Side-chain changes in a minibinder against a Pseudomonas KfrB domain-containing protein

The target, a KfrB domain-containing protein from Pseudomonas: MKGYLPSVLMKPERSLKICVLNGSRQIEMVIDGQWVCLEVKPEAGLPRGIYQLADAKDPTQTRESAAYSSAIVHVNDRHVWQFSDDGIVKHARSLFKGEPKVGQPYDVSYEGGRGIAVDVPQQERAKHRVHTPESGLSLGR

The starting binder, 76 residues long: GEEYEVESFIEPLNLDGEPYLSVRVNAKELEKVLEIPLPFEDVSVTYDGNRYRLVTYSPVKNEDGTTVVYLLFLKQ

The two are predicted to dock like this:
Amino acid sequence: MKGYLPSVLMKPERSLKICVLNGSRQIEMVIDGQWVCLEVKPEAGLPRGIYQLADAKDPTQTRESAAYSSAIVHVNDRHVWQFSDDGIVKHARSLFKGEPKVGQPYDVSYEGGRGIAVDVPQQERAKHRVHTPESGLSLGR
Amino acid sequence: GEEYEVESFIEPLNLDGEPYLSVRVNAKELEKVLEIPLPFEDVSVTYDGNRYRLVTYSPVKNEDGTTVVYLLFLKQ
Repeated sequence: MKGYLPSVLMKPERSLKICVLNGSRQIEMVIDGQWVCLEVKPEAGLPRGIYQLADAKDPTQTRESAAYSSAIVHVNDRHVWQFSDDGIVKHARSLFKGEPKVGQPYDVSYEGGRGIAVDVPQQERAKHRVHTPESGLSLGR
Repeated sequence: GEEYEVESFIEPLNLDGEPYLSVRVNAKELEKVLEIPLPFEDVSVTYDGNRYRLVTYSPVKNEDGTTVVYLLFLKQ
């Protein structure tokens, strides 16, 4: 643990993370300083990994144009999280009129911090692989 | 003891100032190589040069009751 921060994986209270393993995704939240599994869902075609949603970028905080075309990681009543080249991006749920589907690619673009989502999933998947930095660890040996 | 390679993610934790590991293990792979309930004395993980011994574990089950992940909790 020395030199490896004990809280590297701990985030502020109510932060979310998605863990994908063995055909499943575990939706976890920080409750009372601990990660608590709230739900277990099918993986929905997401790559294996641990996805820290607390680290997601918010495109409305920049004035640059941006376009995103990758798969949706997670959806709740406030936000939609999507893979990107640089990690995970967080969109306001209100950009989507329908119910965006986890694992499906969507087109979302921003101009001047204002976003527009094309509310129909792409038929062709944009492929981005996001993996936790700790991968490459020794296995159960 | 025997060593096995199973798909897993290792998440270091600090609880009350002590280092622990939380390890998520593909349940299907683990059950092929070890019997459940796990033999606490014989389960360990080496991480970053340190050996951690199993303290407890719990199954993570999907909605139909199938265990998809074992969450191992280990300490030095």

The site lay mainly on target strands and neighboring loops. Binder Phe9 rested against target Leu21, Arg48, Gly49 and Ile50. Around it, binder Glu7, Glu11 and Arg24 formed salt bridges with target Arg48, Lys17 and Glu28, respectively, while binder Asn26 and Val68 hydrogen-bonded to target Asn22. All structures and binding effects described here were predicted, not measured. Each candidate was made from, and compared with, the best design up to that point, called the baseline.

1. Pro19→Asp and Phe40→Leu altered a strand residue and a loop residue of the binder, neither in steady contact with the target. The candidate ranked higher and became the baseline. The new side chains made no lasting contact either, although the binder shifted on the site. Direct contacts did not explain the gain.

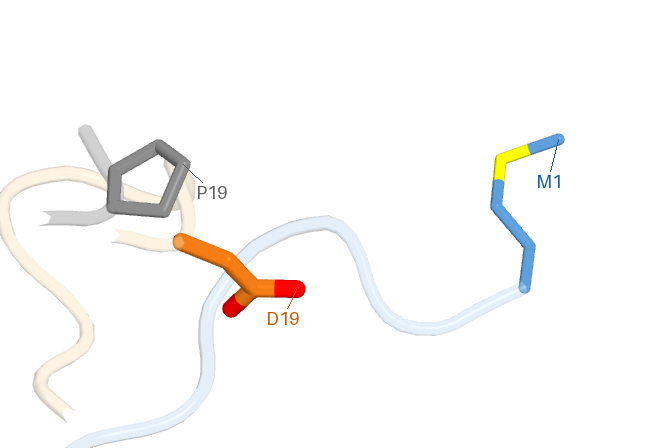
Pro19→Asp and target Met1, with the old side chain in gray, the new one in orange and the target in blue. Throughout, dashed lines are the polar contacts of just the one model drawn; a bond that most other predictions lack is treated as absent in the text.

2. Glu7→His replaced the loop residue that lay against target Leu21 and paired with Arg48, while Asn62→Tyr replaced one that grazed target Val40. Together they were predicted to be severely damaging and were dropped. Binder Tyr62 gained contacts with target Ser24, Val40 and Lys41, but His7 had no steady partner. Losing the negative charge opposite the arginine probably outweighed the added packing.

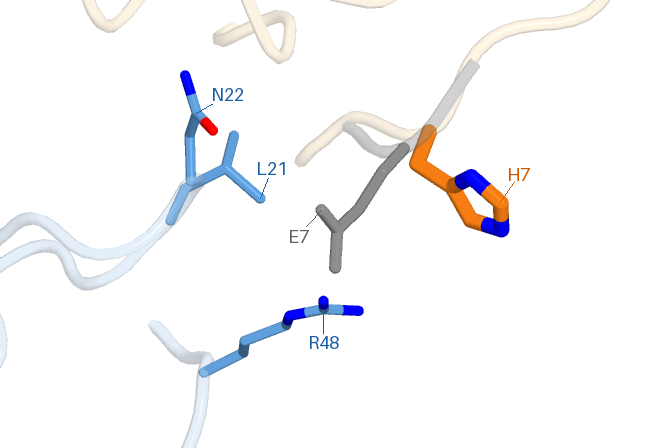
Glu7→His beside target Leu21, Asn22 and Arg48.

3. Glu11→Phe was paired with Val69→Gln. The glutamate had bridged to target Lys17 and touched Ile50, and the valine had packed against target Leu21. This candidate ranked far lower than the baseline. It could not be placed reliably on the target. Removing a charge pair or putting a polar amide against leucine could each have been responsible.

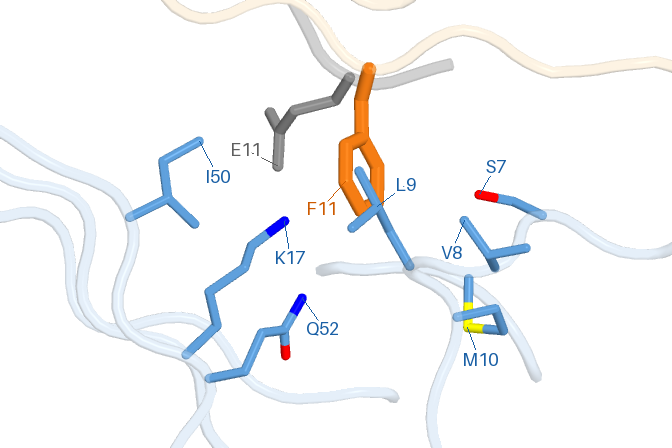
Glu11→Phe, overlaid on the baseline pose, near target Leu9, Lys17 and Ile50.

4. Phe9→Leu alone changed the strand residue that sat against target Leu21, Arg48, Gly49 and Ile50. The change was predicted to be advantageous and was carried forward. Leucine kept all of those partners, although binder Asn26 lost a contact with target Leu21. The patch evidently did not require an aromatic ring, and a smaller, branched hydrophobic side chain may have fitted it more comfortably.

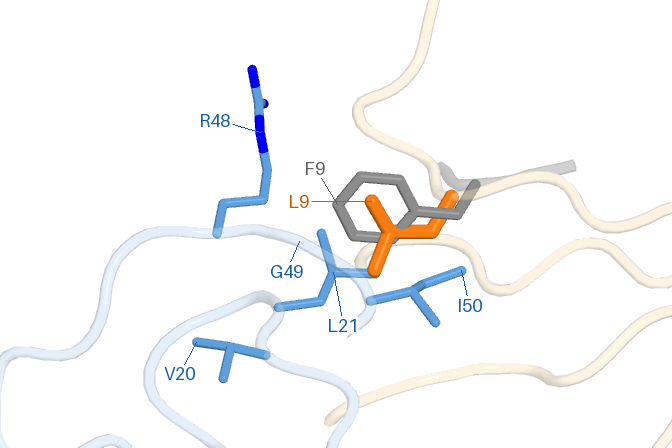
Phe9→Leu among target Val20, Leu21, Arg48, Gly49 and Ile50.

5. Asn14→Glu and Val68→Leu came next. Binder Asn14 had only brushed target Val8, whereas Val68 had packed against target Ser24 and made a backbone hydrogen bond to Asn22. The pair ranked much worse and was not kept. Glu14 skimmed target Pro6, Ser7 and Val8, and Leu68 retained the hydrogen bond but lost Ser24. Compact, strand-favoring valine may have suited this spot better, though the added charge could also have mattered.

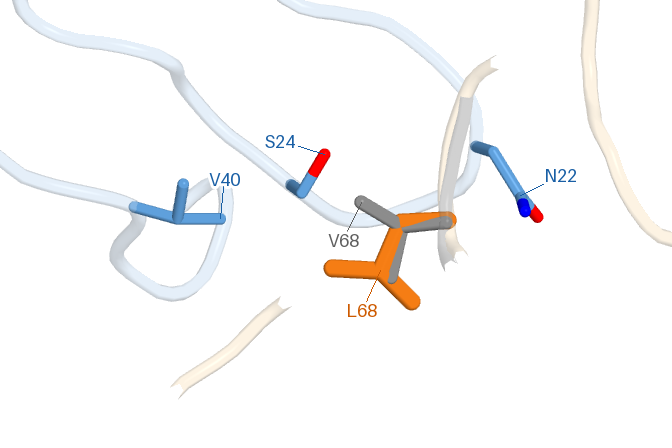
Val68→Leu, with the earlier binder overlaid on the new pose, near target Asn22, Ser24 and Val40.

6. Glu7→Tyr, Lys28→Met and Val68→Phe were made together. Binder Glu7 had engaged target Leu21 and Arg48, the helix residue Lys28 had grazed target Asn22, and Val68 had met target Asn22 and Ser24. The combination ranked far lower, leaving the baseline in place. No dependable pose emerged. Tyrosine could not supply the salt bridge, and the bulky rings may have crowded the interface.

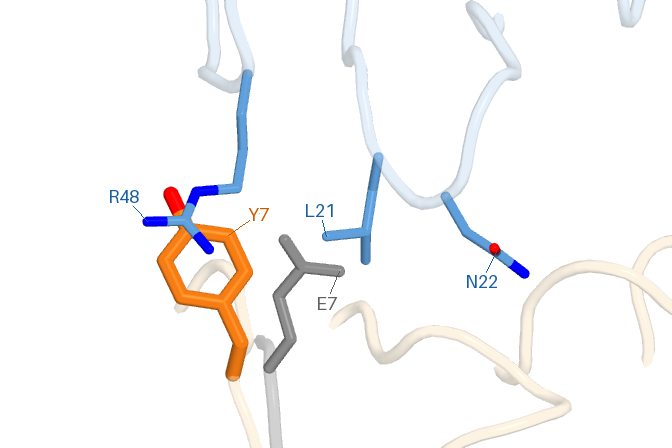
Glu7→Tyr, superimposed on the baseline pose, with target Leu21, Asn22 and Arg48.

7. Glu7→Ile changed the same partner of target Arg48, this time alongside Ala27→Gln and Val69→Met. The alanine had lightly touched target Asn22, and the valine had rested on target Leu21. These changes were predicted to be highly damaging and were discarded. The binder's placement became uncertain. Like histidine and tyrosine, isoleucine lacked the negative charge at position 7, a plausible common cause, although each had come with other changes.

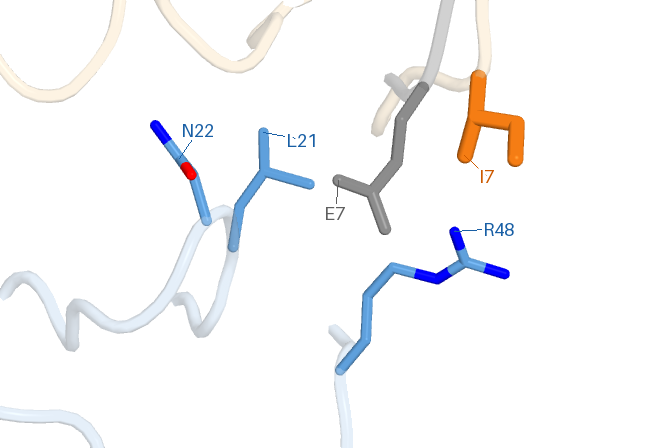
Glu7→Ile, overlaid on the baseline pose, beside target Leu21, Asn22 and Arg48.

8. Asn26→Gln and Ala27→Gln lengthened adjacent binder residues at target Asn22, which the first had hydrogen-bonded to and the second had scarcely reached. The candidate ranked far worse and was set aside. Gln26 packed against target Leu21 and Asn22 without the hydrogen bond, and Gln27 remained marginal. The binder shifted, and its Glu7 lost contact with target Leu21. The polar contact probably depended on asparagine's shorter reach.

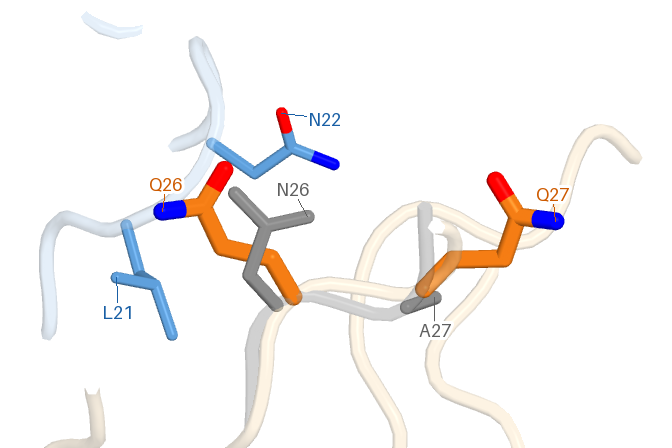
Asn26→Gln and Ala27→Gln with target Leu21 and Asn22.

9. Asp19→Ile put a hydrophobic side chain at a strand position that had no steady target contact. The change was predicted to be tolerated, ranking about level with the baseline, and aspartate stayed. Ile19 only grazed target Leu5, apparently too lightly to matter.

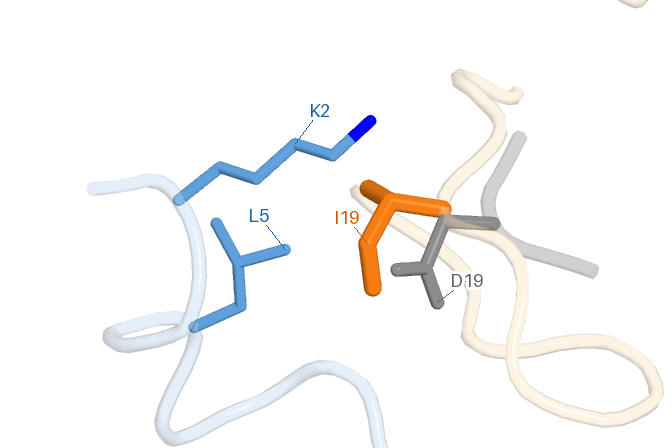
Asp19→Ile, with the earlier binder overlaid on the new pose, near target Lys2 and Leu5.

10. Lys28→Glu, Tyr52→Phe and Val60→Ile were combined. The lysine and tyrosine had made glancing contacts with target Asn22 and Leu5, respectively, and the valine had packed against target Gln26. This candidate ranked higher, and all three changes entered the baseline. Phe52 now packed against target Leu5, Ile60 kept the Gln26 contact, and binder Glu28 remained peripheral. Binder Leu15 and Asp19 also gained contacts with target Gln34 and Ser7, respectively. Removing the tyrosine hydroxyl may have let the ring settle against leucine, but no change was tested alone.

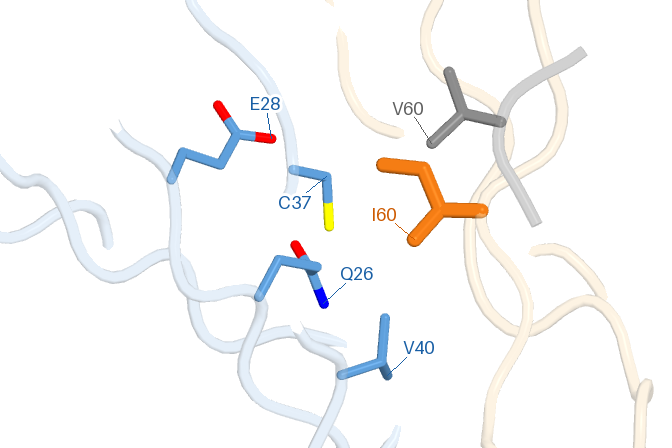
Val60→Ile among target Gln26, Glu28, Cys37 and Val40.

11. Ser8→Pro, Asp19→Tyr and Leu30→Trp followed. Binder Ser8 had brushed target Leu21, Ser135 and Gly136, Asp19 by now hydrogen-bonded to target Ser7, and Leu30 had no steady target partner. The candidate ranked lower and was not retained. Pro8 and Glu7 made backbone hydrogen bonds to target Arg48, Tyr19 packed against target Leu5 and bonded to its backbone, and binder Glu28 bonded to target Asn22. Trp30 made no lasting contact. In the shifted pose, however, binder Glu7 and Leu9 no longer packed against target Arg48, and Glu7 also left target Leu21. The new hydrogen bonds apparently did not repay the lost packing.

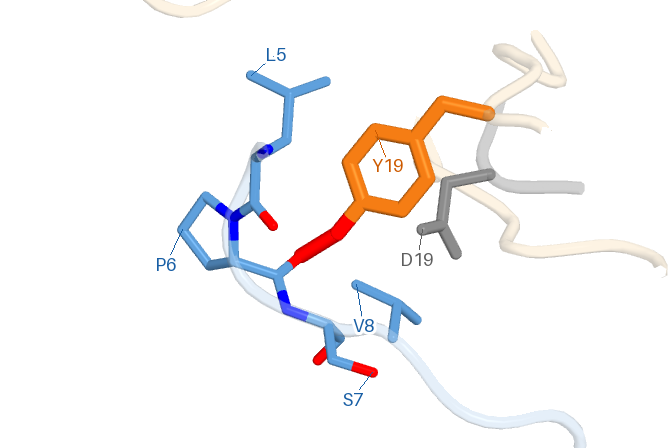
Asp19→Tyr alongside target Leu5, Pro6, Ser7 and Val8.

12. Glu11→Trp, Arg24→Phe and Val45→Ser altered three binder strands. Glu11 had paired with target Lys17, Arg24 had engaged target Cys19, Gln26 and Glu28, and Val45 had lain against target Leu137. The set ranked far worse than the baseline. With no reliable pose, new contacts could not be assigned. Exchanging two charged partners for aromatic rings was a likely cause, and serine would also have offered leucine less nonpolar surface.

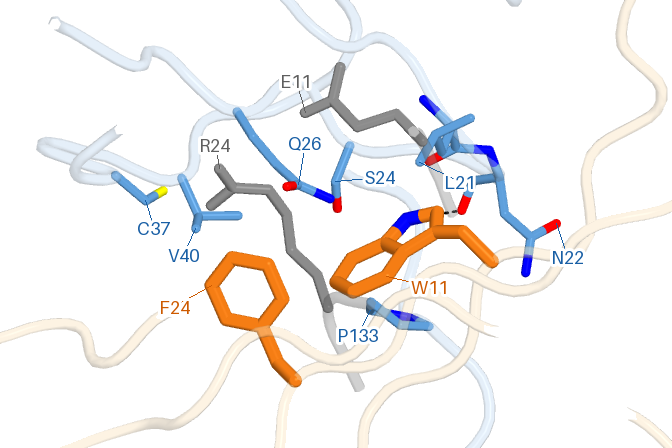
Arg24→Phe and Glu11→Trp, shown with target residues including Leu21, Asn22, Gln26 and Val40.

13. Phe52→Leu removed the ring that rested on target Leu5, and Glu63→Met replaced a loop residue that just reached target Val40. The pair was predicted to be damaging and was dropped. Neither new residue held a steady contact. The binder shifted, and its Pro12, Asp19 and Leu21 lost their interactions with target Val8, Ser7 and Leu5, respectively. This suggested that the ring helped hold the target's N-terminal loop against the binder.

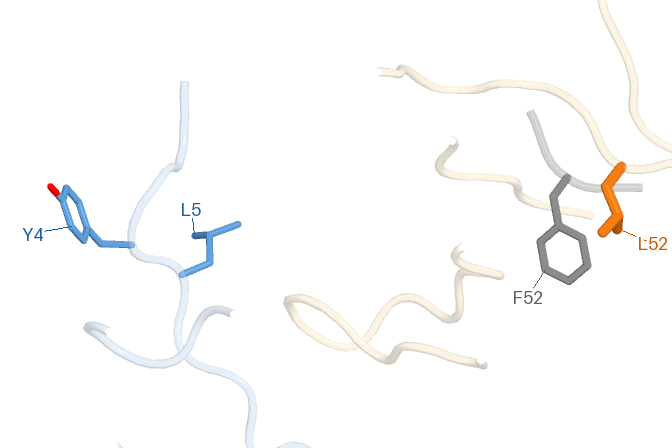
Phe52→Leu with target Tyr4 and Leu5.

14. Leu9→Trp enlarged the binder residue facing target Leu21, Arg48, Gly49 and Ile50, while Asp19→Asn neutralized the partner of target Ser7. The candidate ranked much lower, and the baseline stood. No trustworthy placement was found. Because position 19 had earlier tolerated isoleucine, an oversized tryptophan seemed the likelier cause, although that test had preceded the Ser7 contact.

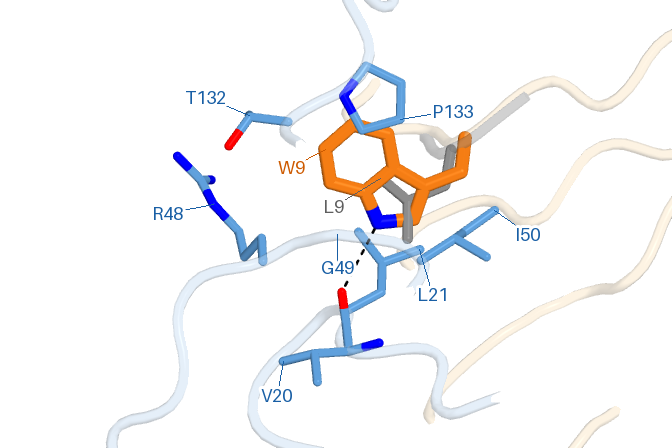
Leu9→Trp with target residues including Leu21, Arg48, Gly49 and Ile50.

15. Arg24→Met was tested alone. The arginine had packed against target Cys19, hydrogen-bonded to Gln26 and formed a salt bridge with target Glu28, but it also lay near the like charge of target Lys17. The change was predicted to be severely damaging and was rejected. The binder no longer had a well-defined pose. Methionine, like phenylalanine before it, could not replace the polar interactions, which presumably outweighed any repulsion from the lysine.

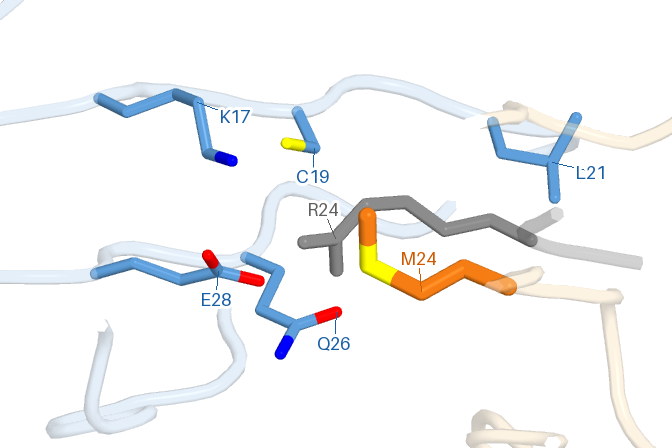
Arg24→Met among target Lys17, Cys19, Leu21, Gln26 and Glu28.

16. Glu11→Trp was combined with Asn50→Tyr and Val69→Asn. Binder Glu11 had contacted target Lys17 and Ile50, Asn50 had skimmed target Gly3 and Tyr4, and Val69 had rested on target Leu21. The result ranked far worse than the baseline. In a different pose, Trp11 touched target Ile50 without a salt bridge, Tyr50 had no steady contact, and Asn69 hydrogen-bonded to target Gln26. As in candidate 3, losing the charge pair, the valine packing or both probably disturbed the fit.

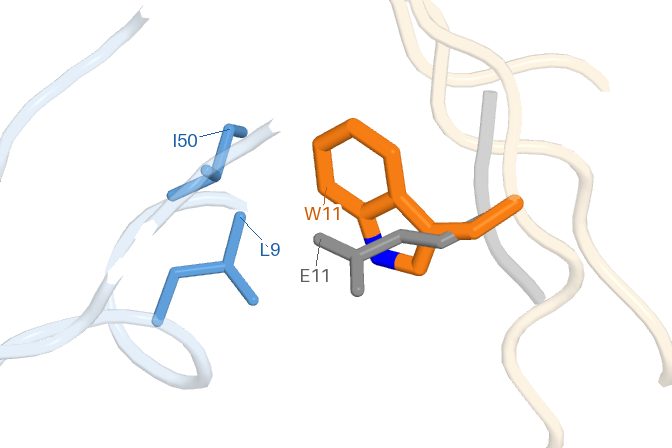
Glu11→Trp, with the earlier binder overlaid on the new pose, near target Leu9 and Ile50.

17. Glu28→His, Pro39→Gln and Thr46→Ser were made together. Binder Glu28 and Thr46 had grazed target Asn22 and Ser138, respectively, and Pro39 had no lasting target contact. The changes were predicted to be tolerated, with essentially the same rank, and were not adopted. His28 still brushed target Asn22, while Gln39 and Ser46 made no steady contact. These positions seemed to contribute little to the interface.

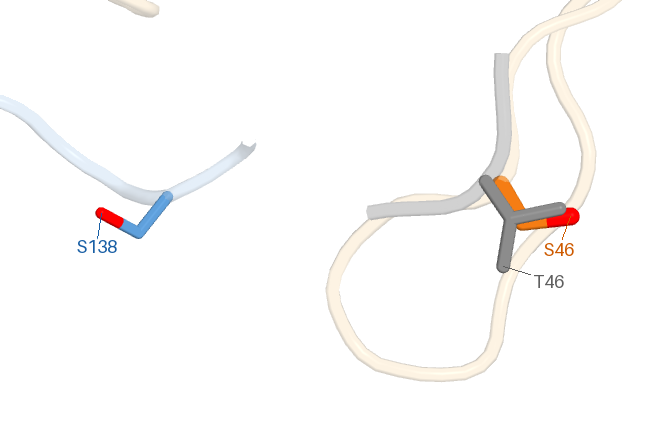
Thr46→Ser with target Ser138.

Candidate 10 was the best overall, ranking far higher than the start and having a confidently predicted interface. It carried Phe9→Leu, Pro19→Asp, Lys28→Glu, Phe40→Leu, Tyr52→Phe and Val60→Ile.

Its sequence: GEEYEVESLIEPLNLDGEDYLSVRVNAEELEKVLEIPLPLEDVSVTYDGNRFRLVTYSPIKNEDGTTVVYLLFLKQ

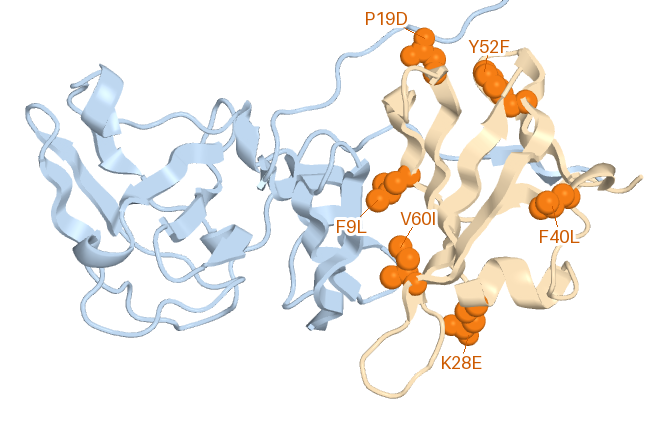
The final complex, with the target in pale blue, the binder in pale orange and the side chains that differ from the start as orange spheres.

The predictions favored compact hydrophobic residues surrounded by matched charges. At binder position 9, facing target Leu21 and Ile50, leucine was preferred to phenylalanine. Binder Arg24 belonged opposite target Gln26 and Glu28. Both preferences rested on isolated changes. Evidence from combined changes supported keeping binder Glu7 and Glu11 opposite target Arg48 and Lys17, Val69 against target Leu21, and the short Asn26 and Val68 beside target Asn22. At the target's N-terminal loop, the favored design placed Phe52 on Leu5 and Asp19 at Ser7.

The predictions disfavored candidates that removed a salt bridge, put tryptophan at position 9, lengthened residue 26 or 68, or replaced Val69. New contacts elsewhere did not rescue candidates that gave up these central interactions.